# Exploring a nanobody's interface with a single-stranded DNA-binding protein

The target is a single-stranded DNA-binding protein from Moraxella: MKMLVESINRVKRSGKSKNGNDYTIDVTEVVVKVPYDNADGFGSKFITYPYGKSDNFEKLQTLRGKLPIELDIELGSELNQYSQPVTVVNDIKLPTVKTA

The binder starts as this 124-residue nanobody: QVKLEESGGGLVQAGGSLRLSCAASERLDIDYRVAWFRQAPGAEREFVAVIELFVNLTYYADSVKGRFTISRDNAKVTVYLQMNNLKREDTAVYFCAVIDLSDASAYFKPFDYWGQGTQVTVSS

The two are predicted to dock like this:
């Protein structure tokens, strides 16, 4: 689907859950800008979708300097380590680069 | 902090239908993900259905796909689970849960807020 991509982030860090368990975050984040208008607010919000691990950031380096841009993104659903659904980016259709 | 309350559970014959409701204490914005889970006696809690409010995307567990439909009332703070063609294996306590997508760590953490659950019993 077409989504307005605002930013791409590489994240690799360790931390603790609310229960104190250690965890590691290793992800490429795709941040999309969405309009909203309701009784309690209006304007835009940002939603973050994971796109594989942090090494996927390299696949998106050609977008540097070109954001925000509308991209064709394939979303899917995966179960995380808690067996709970997470919406993920399965694929991103990057603009074709051609030489004249 | 969001508080959730499920309703609409009960006893139904196999092949029948039920509609579950999940009432939220506040409006669920487009940056929330809402899901239904279920837990049968002696089993682990399992995912049933999820809705992404931004793009109205829905995903279902294979066991319920084509029979269950998740939806929401945009003017209200309610999410629904329409359950059709119910089977004995659908007997469980059904929970609704929400997670805020504005946090970059959302996909590595469990859902933030959970309801108390509503019992669904399918008899043959």

The site consists mostly of β-strands. The nanobody's CDR1 loop sits by target Val34, Asn38 and Lys45, while CDR2 reaches Ile47, Tyr49 and Thr87. CDR3 spans target Ile25, Pro50 and Gln84, and the framework leans on Pro85. Numbering is sequential along each chain and follows no antibody scheme.

All structures and binding changes here are computed predictions, not measurements. Each mutant is built on, and compared with, the best design so far, called the reference.

## 1. Positions 35, 54, 107 and 111

Introduced into the starting nanobody, alanine 35 to lysine, phenylalanine 54 to methionine, tyrosine 107 to phenylalanine and phenylalanine 111 to threonine produce a large predicted loss in binding. The mutant has no reliable pose, so its contacts cannot be read. It lacks the hydroxyl that could bond to target Glu29 and the ring that lay against Gln84 and Pro85, but no single substitution can be blamed.

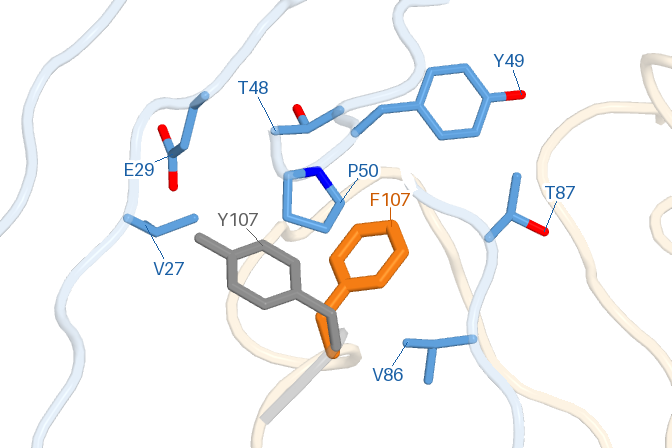
Tyrosine 107 to phenylalanine near target Val27, Glu29 and Pro50, with the old side chain gray, the new one orange and target residues blue. Each close-up shows one of several predicted models, with close polar atoms joined by dashes; the discussion ignores those that don't recur across predictions.

## 2. Positions 33, 55, 57 and 110

With arginine 33 to glutamine, valine 55 to alanine, leucine 57 to isoleucine and proline 110 to glycine, the binder likely ranks alongside the reference. Binder Gln33 trades contact with target Val86 for hydrogen bonds to the Pro85 and Thr87 backbone. Positions 55 and 57 keep their partners, while Gly110 loosens its hold on target Tyr82. Gains and losses may cancel, and the reference stays.

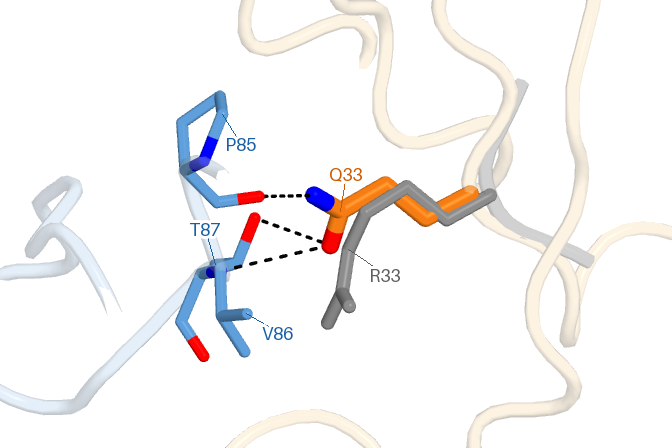
Arginine 33 to glutamine beside target Pro85, Val86 and Thr87.

## 3. Positions 33 and 54

The binder bearing arginine 33 to phenylalanine and phenylalanine 54 to isoleucine is predicted to stick less well than the reference. Binder Phe33 adds contact with target Pro85, but Ile54 no longer reaches Met3. Binder Ile30 and Leu101 also slip off target Val34 and Ile47, so the cost may lie in a looser fit on that hydrophobic patch.

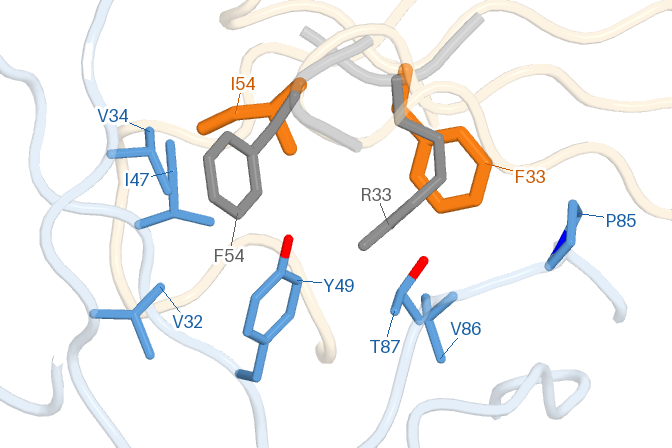
Phenylalanine 54 to isoleucine and arginine 33 to phenylalanine, with target Val34, Ile47, Pro85 and Val86.

## 4. Positions 30 and 59

Introduced into the reference, isoleucine 30 to valine and tyrosine 59 to phenylalanine produce a large predicted gain in binding. Binder Val30 keeps target Val34 but leaves Tyr36 and Lys45, and Phe59 keeps Ser77 but leaves Gly76. Shedding a methyl group and a hydroxyl might ease the fit, though the contacts themselves do not explain the gain. Both substitutions carry forward.

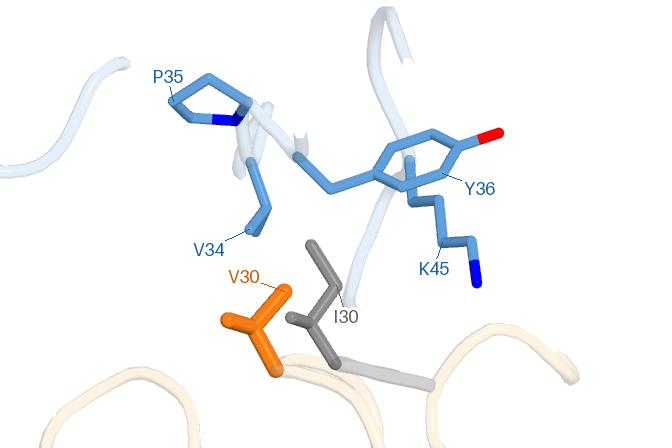
Isoleucine 30 to valine beside target Val34, Tyr36 and Lys45.

## 5. Positions 52 and 54

With glutamate 52 to aspartate and phenylalanine 54 to alanine, the binder likely ranks above the reference. Binder Asp52 still hydrogen-bonds to target Tyr49 and Thr87 despite its shorter reach. Ala54 retains only target Val34, but its neighbours Val55 and Leu57 pick up target Met3 and Gly76. Smaller side chains may let CDR2 settle more comfortably. This mutant becomes the reference.

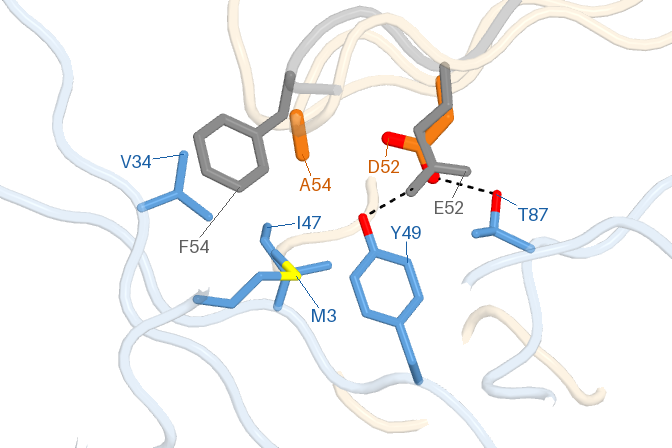
Phenylalanine 54 to alanine and glutamate 52 to aspartate, with target Val34, Ile47, Tyr49 and Thr87.

## 6. Positions 59 and 109

The binder bearing phenylalanine 59 to tyrosine and lysine 109 to arginine is expected to stick less well than the reference. Binder Tyr59 regains target Gly76 as Leu57 loses it, and Arg109 makes a backbone hydrogen bond to target Asn80. Binder Tyr107 parts from target Val27 and Glu29. The result fits a preference for a ring without a hydroxyl at 59, although the arginine could also contribute.

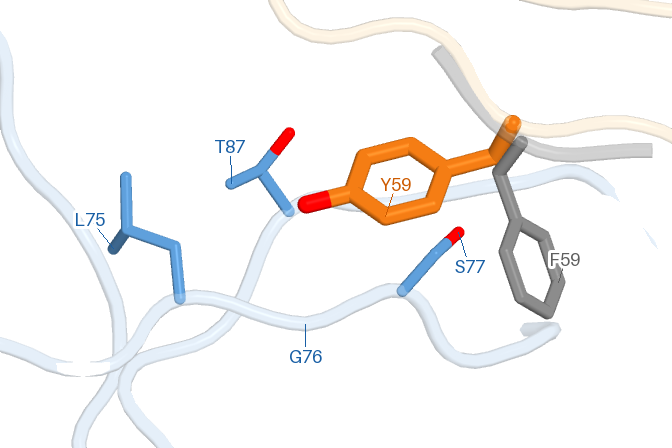
Phenylalanine 59 to tyrosine near target Leu75, Gly76 and Ser77.

## 7. Positions 33 and 52

Introduced into the reference, arginine 33 to methionine and aspartate 52 to serine produce a predicted loss in binding. Binder Arg33 had been hydrogen-bonding to the backbone of target Pro85, which methionine's side chain cannot do. Ser52 gives up the bonds to target Tyr49 and Thr87. A carboxylate is a good acceptor for those two hydroxyls, so its removal is a plausible cause.

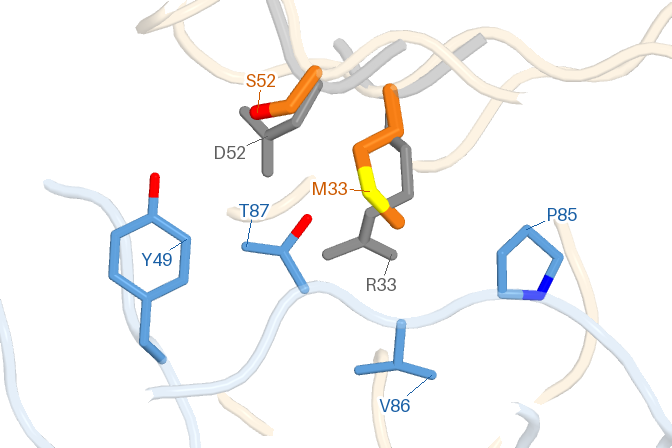
Arginine 33 to methionine and aspartate 52 to serine, with target Tyr49, Pro85 and Thr87.

## 8. Positions 33, 50, 108 and 109

With arginine 33 to isoleucine, valine 50 to leucine, phenylalanine 108 to tyrosine and lysine 109 to leucine, the binder likely ranks below the reference. Binder Ile33 loses the hydrogen bond to target Pro85, while Leu50 stays against that proline. Tyr108 adds target Val27, and the Leu109 backbone bonds to Asn80. These additions may not offset the lost bond and the contacts shed by binder Phe47, Leu57 and Tyr107.

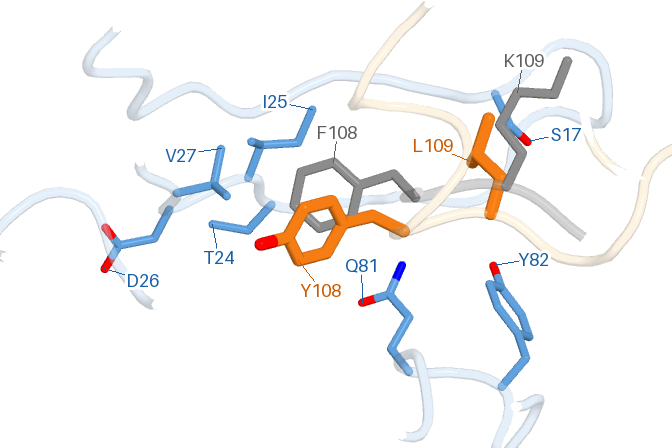
Phenylalanine 108 to tyrosine and lysine 109 to leucine, with target Ile25, Val27 and Tyr82.

## 9. Positions 31 and 54

The binder bearing aspartate 31 to leucine and alanine 54 to methionine is predicted to stick far less well than the reference. Both new side chains reach target Ile47, but Leu31 cannot keep the salt bridge to Lys45. Binder Arg27 also loses its hydrogen bond to target Asn38 and its salt bridge to Asp40. Extra hydrophobic contact seems a poor exchange for CDR1's charge pairs.

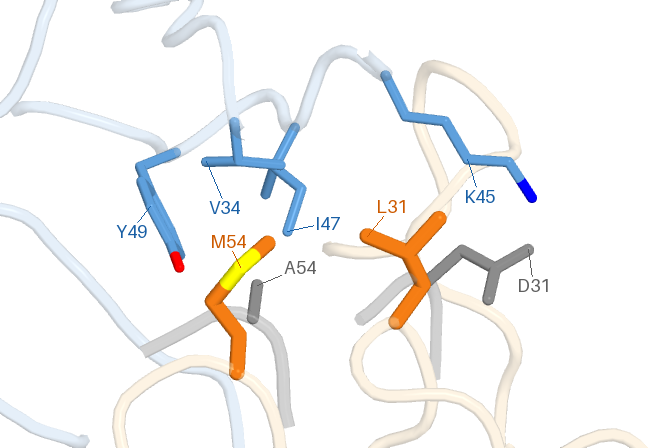
Aspartate 31 to leucine and alanine 54 to methionine, with target Val34, Lys45 and Ile47.

## 10. Positions 101 and 104

Introduced into the reference, leucine 101 to phenylalanine and alanine 104 to threonine produce a predicted drop in binding. Binder Phe101 leaves target Ile47 for Val86. Thr104 gains a hydrogen bond to target Glu29, but binder Tyr107 loses its own, so that bond merely changes hands. The larger ring may be a poor fit where leucine met Ile47.

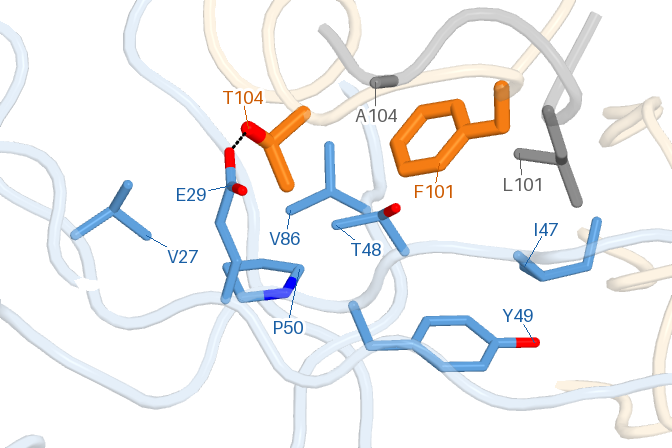
Leucine 101 to phenylalanine and alanine 104 to threonine, with target Glu29, Ile47, Thr48 and Val86.

## 11. Positions 107 and 109

With tyrosine 107 to leucine and lysine 109 to arginine, the binder likely ranks level with the reference, which stays in place. Binder Leu107 keeps target Thr48 and Pro50 but gives up Val27 and the hydrogen bond to Glu29, suggesting that this bond is dispensable. Arg109, like the lysine, only grazes the target. Its tolerance here points toward Tyr59 as the liability in mutant 6.

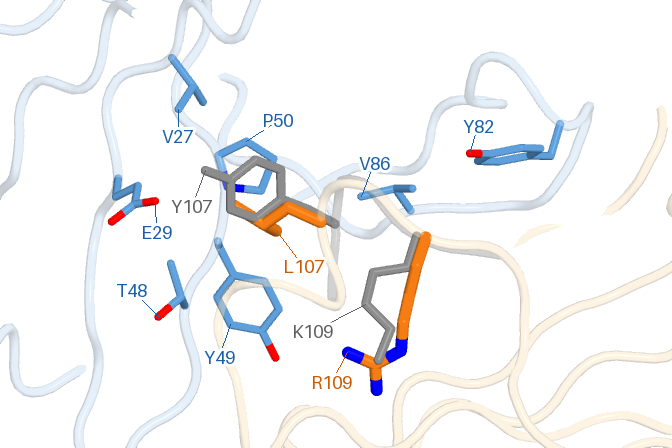
Tyrosine 107 to leucine and lysine 109 to arginine, with target Glu29, Thr48, Pro50 and Tyr82.

## 12. Positions 108 and 111

The binder bearing phenylalanine 108 to leucine and phenylalanine 111 to methionine is expected to stick about as well as the reference. Binder Leu108 still meets target Ile25. Met111 loses the ring's contacts with target Gln84 and Pro85 but preserves the backbone hydrogen bond to Gln84. Neither position appears to require an aromatic ring, though the reference keeps both.

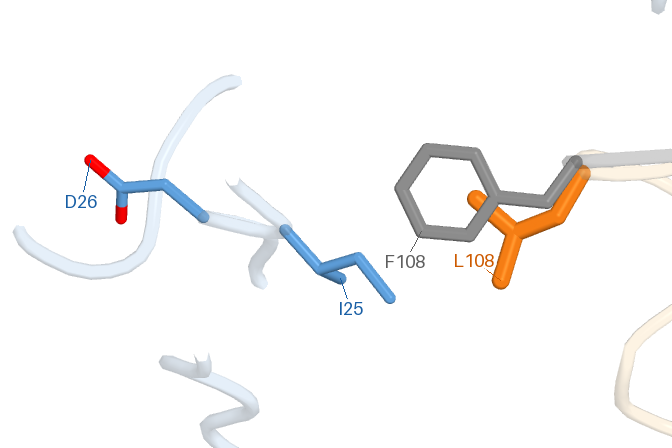
Phenylalanine 108 to leucine beside target Ile25 and Asp26.

## 13. Positions 31, 33, 57 and 110

Introduced into the reference, aspartate 31 to leucine, arginine 33 to tyrosine, leucine 57 to lysine and proline 110 to alanine produce a large predicted loss in binding. Binder Tyr33 forms hydrogen bonds to target Thr87, while Lys57 leaves Gly76 and Ala110 leaves Tyr82. As in mutant 9, the salt bridges to target Lys45 and Asp40 both disappear. That repetition makes Leu31 the leading suspect, though it is never tested alone.

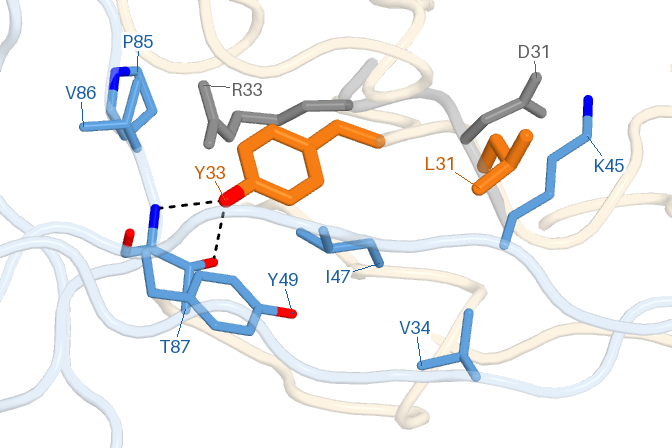
Arginine 33 to tyrosine and aspartate 31 to leucine, with target Lys45, Pro85 and Thr87.

## 14. Positions 33, 104, 111 and 112

With arginine 33 to serine, alanine 104 to isoleucine, phenylalanine 111 to tyrosine and aspartate 112 to glutamate, the binder likely ranks above the reference. Binder Ile104 nestles among target Val27, Glu29, Thr48 and Pro50, a patch that alanine hardly reached. Ser33 gives up the hydrogen bond to the target Pro85 backbone, but Tyr111 now supplies one. The longer Glu112 bonds to the backbone of target Lys18, and binder Leu101 pairs backbone to backbone with target Thr48. CDR3's broader grip may explain the gain, and all four substitutions carry forward.

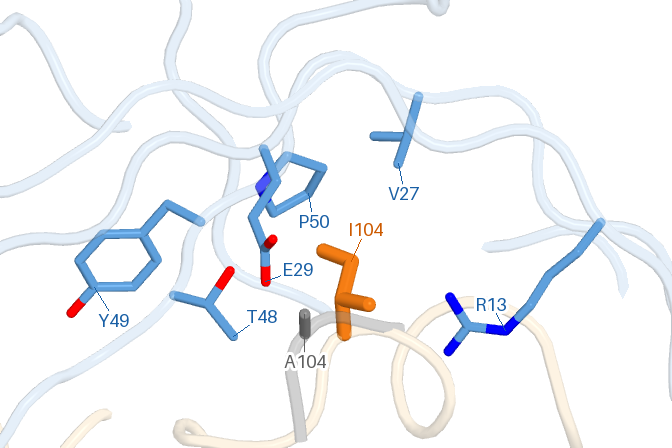
Alanine 104 to isoleucine, with the old binder laid onto the new pose, near target Val27, Glu29, Thr48 and Pro50.

## 15. Positions 27 and 101

The binder bearing arginine 27 to tyrosine and leucine 101 to proline is predicted to stick less well than the reference. Binder Tyr27 rests against target Asn38 and Ala39, but the hydrogen bond to Asn38 and the salt bridge to Asp40 are gone. Pro101 loses target Ile47 and the backbone bond to Thr48, perhaps because proline has no amide hydrogen to donate. Either change could account for the decline.

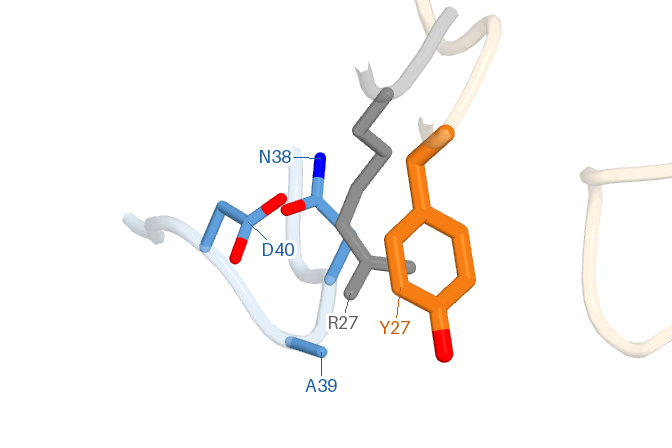
Arginine 27 to tyrosine beside target Asn38, Ala39 and Asp40.

## 16. Positions 29 and 105

Introduced into the reference, aspartate 29 to tyrosine and serine 105 to tyrosine produce a predicted loss in binding. Binder Tyr29 touches target Tyr36, Asn38 and Lys45 but forfeits the hydrogen bond to Asn38. Tyr105 leaves target Tyr23 for Ile25 and a bond to Arg13, while binder Lys109 loses target Ser17 and Tyr23. The bulky rings may disturb arrangements that suit small polar residues.

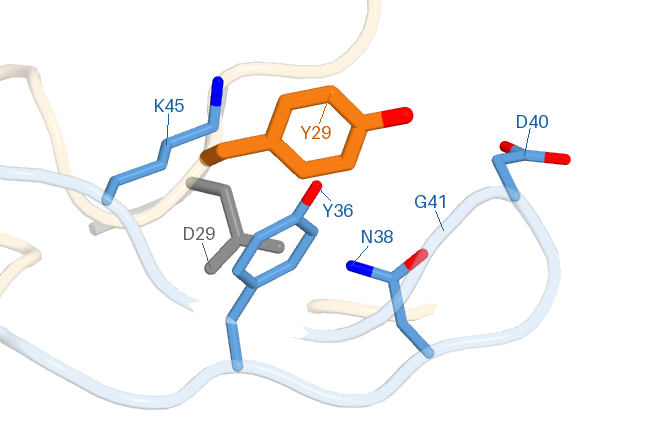
Aspartate 29 to tyrosine near target Tyr36, Asn38 and Lys45.

## 17. Positions 59 and 104

With phenylalanine 59 to tryptophan and isoleucine 104 to proline, the binder likely ranks alongside the reference. Binder Trp59 spreads from target Ser77 onto Glu78, Leu79 and Pro85. Pro104 abandons most of isoleucine's contacts, while binder Tyr107 returns to target Val27 and Glu29. These shifts may balance out, and neither substitution is kept.

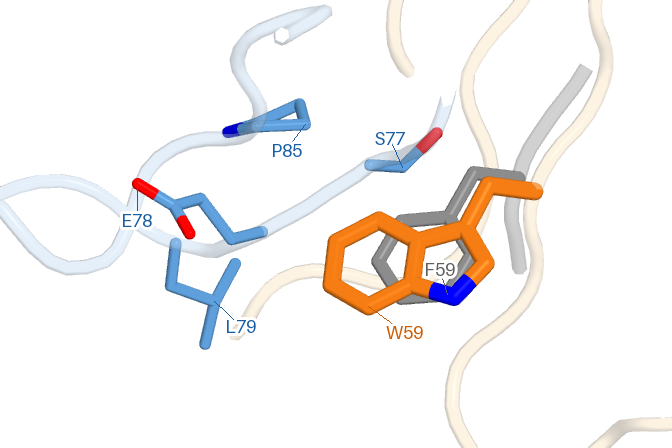
Phenylalanine 59 to tryptophan with target Ser77, Glu78, Leu79 and Pro85.

## What this target wants

The best design overall is mutant 14: QVKLEESGGGLVQAGGSLRLSCAASERLDVDYSVAWFRQAPGAEREFVAVIDLAVNLTFYADSVKGRFTISRDNAKVTVYLQMNNLKREDTAVYFCAVIDLSDISAYFKPYEYWGQGTQVTVSS

It carries Val30, Ser33, Asp52, Ala54, Phe59, Ile104, Tyr111 and Glu112. Its interface is modelled with confidence, and it is predicted to bind far better than the starting nanobody.

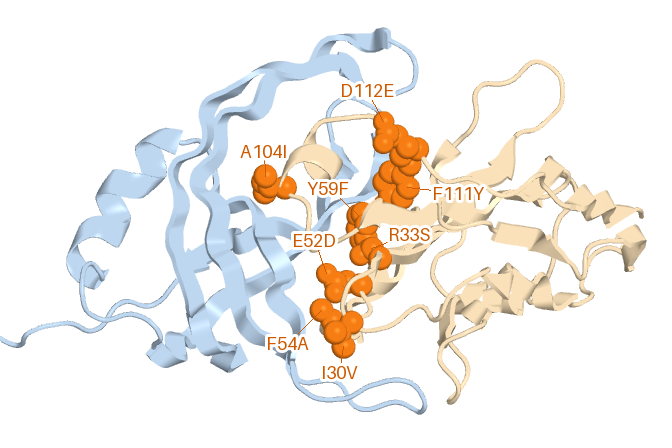
The final complex, with the target pale blue, the binder pale orange and side chains that differ from the start as orange spheres.

Because substitutions always come in groups, each preference is an inference. In CDR1, the predictions favor charged partners: Asp31 for target Lys45, Arg27 for Asp40 and Asp29 for a hydrogen bond to Asn38. Compact valine suits binder position 30. At 33, serine, glutamine and arginine appear acceptable, whereas hydrophobic or aromatic residues occur only in mutants that rank lower.

In CDR2, they favor a short carboxylate at 52 facing target Tyr49 and Thr87, a small residue at 54 and a ring without a hydroxyl at 59. In CDR3, they favor Leu101 against target Ile47, a branched hydrophobic residue at 104 between Val27 and Pro50, Tyr111 by Gln84 and Pro85, and Glu112 reaching Lys18. Binder positions 107 and 108 appear to tolerate leucine.

The predictions chiefly warn against trading the binder's charges at 27, 29, 31 or 52 for neutral side chains, adding bulk at 54, or placing phenylalanine or proline at 101.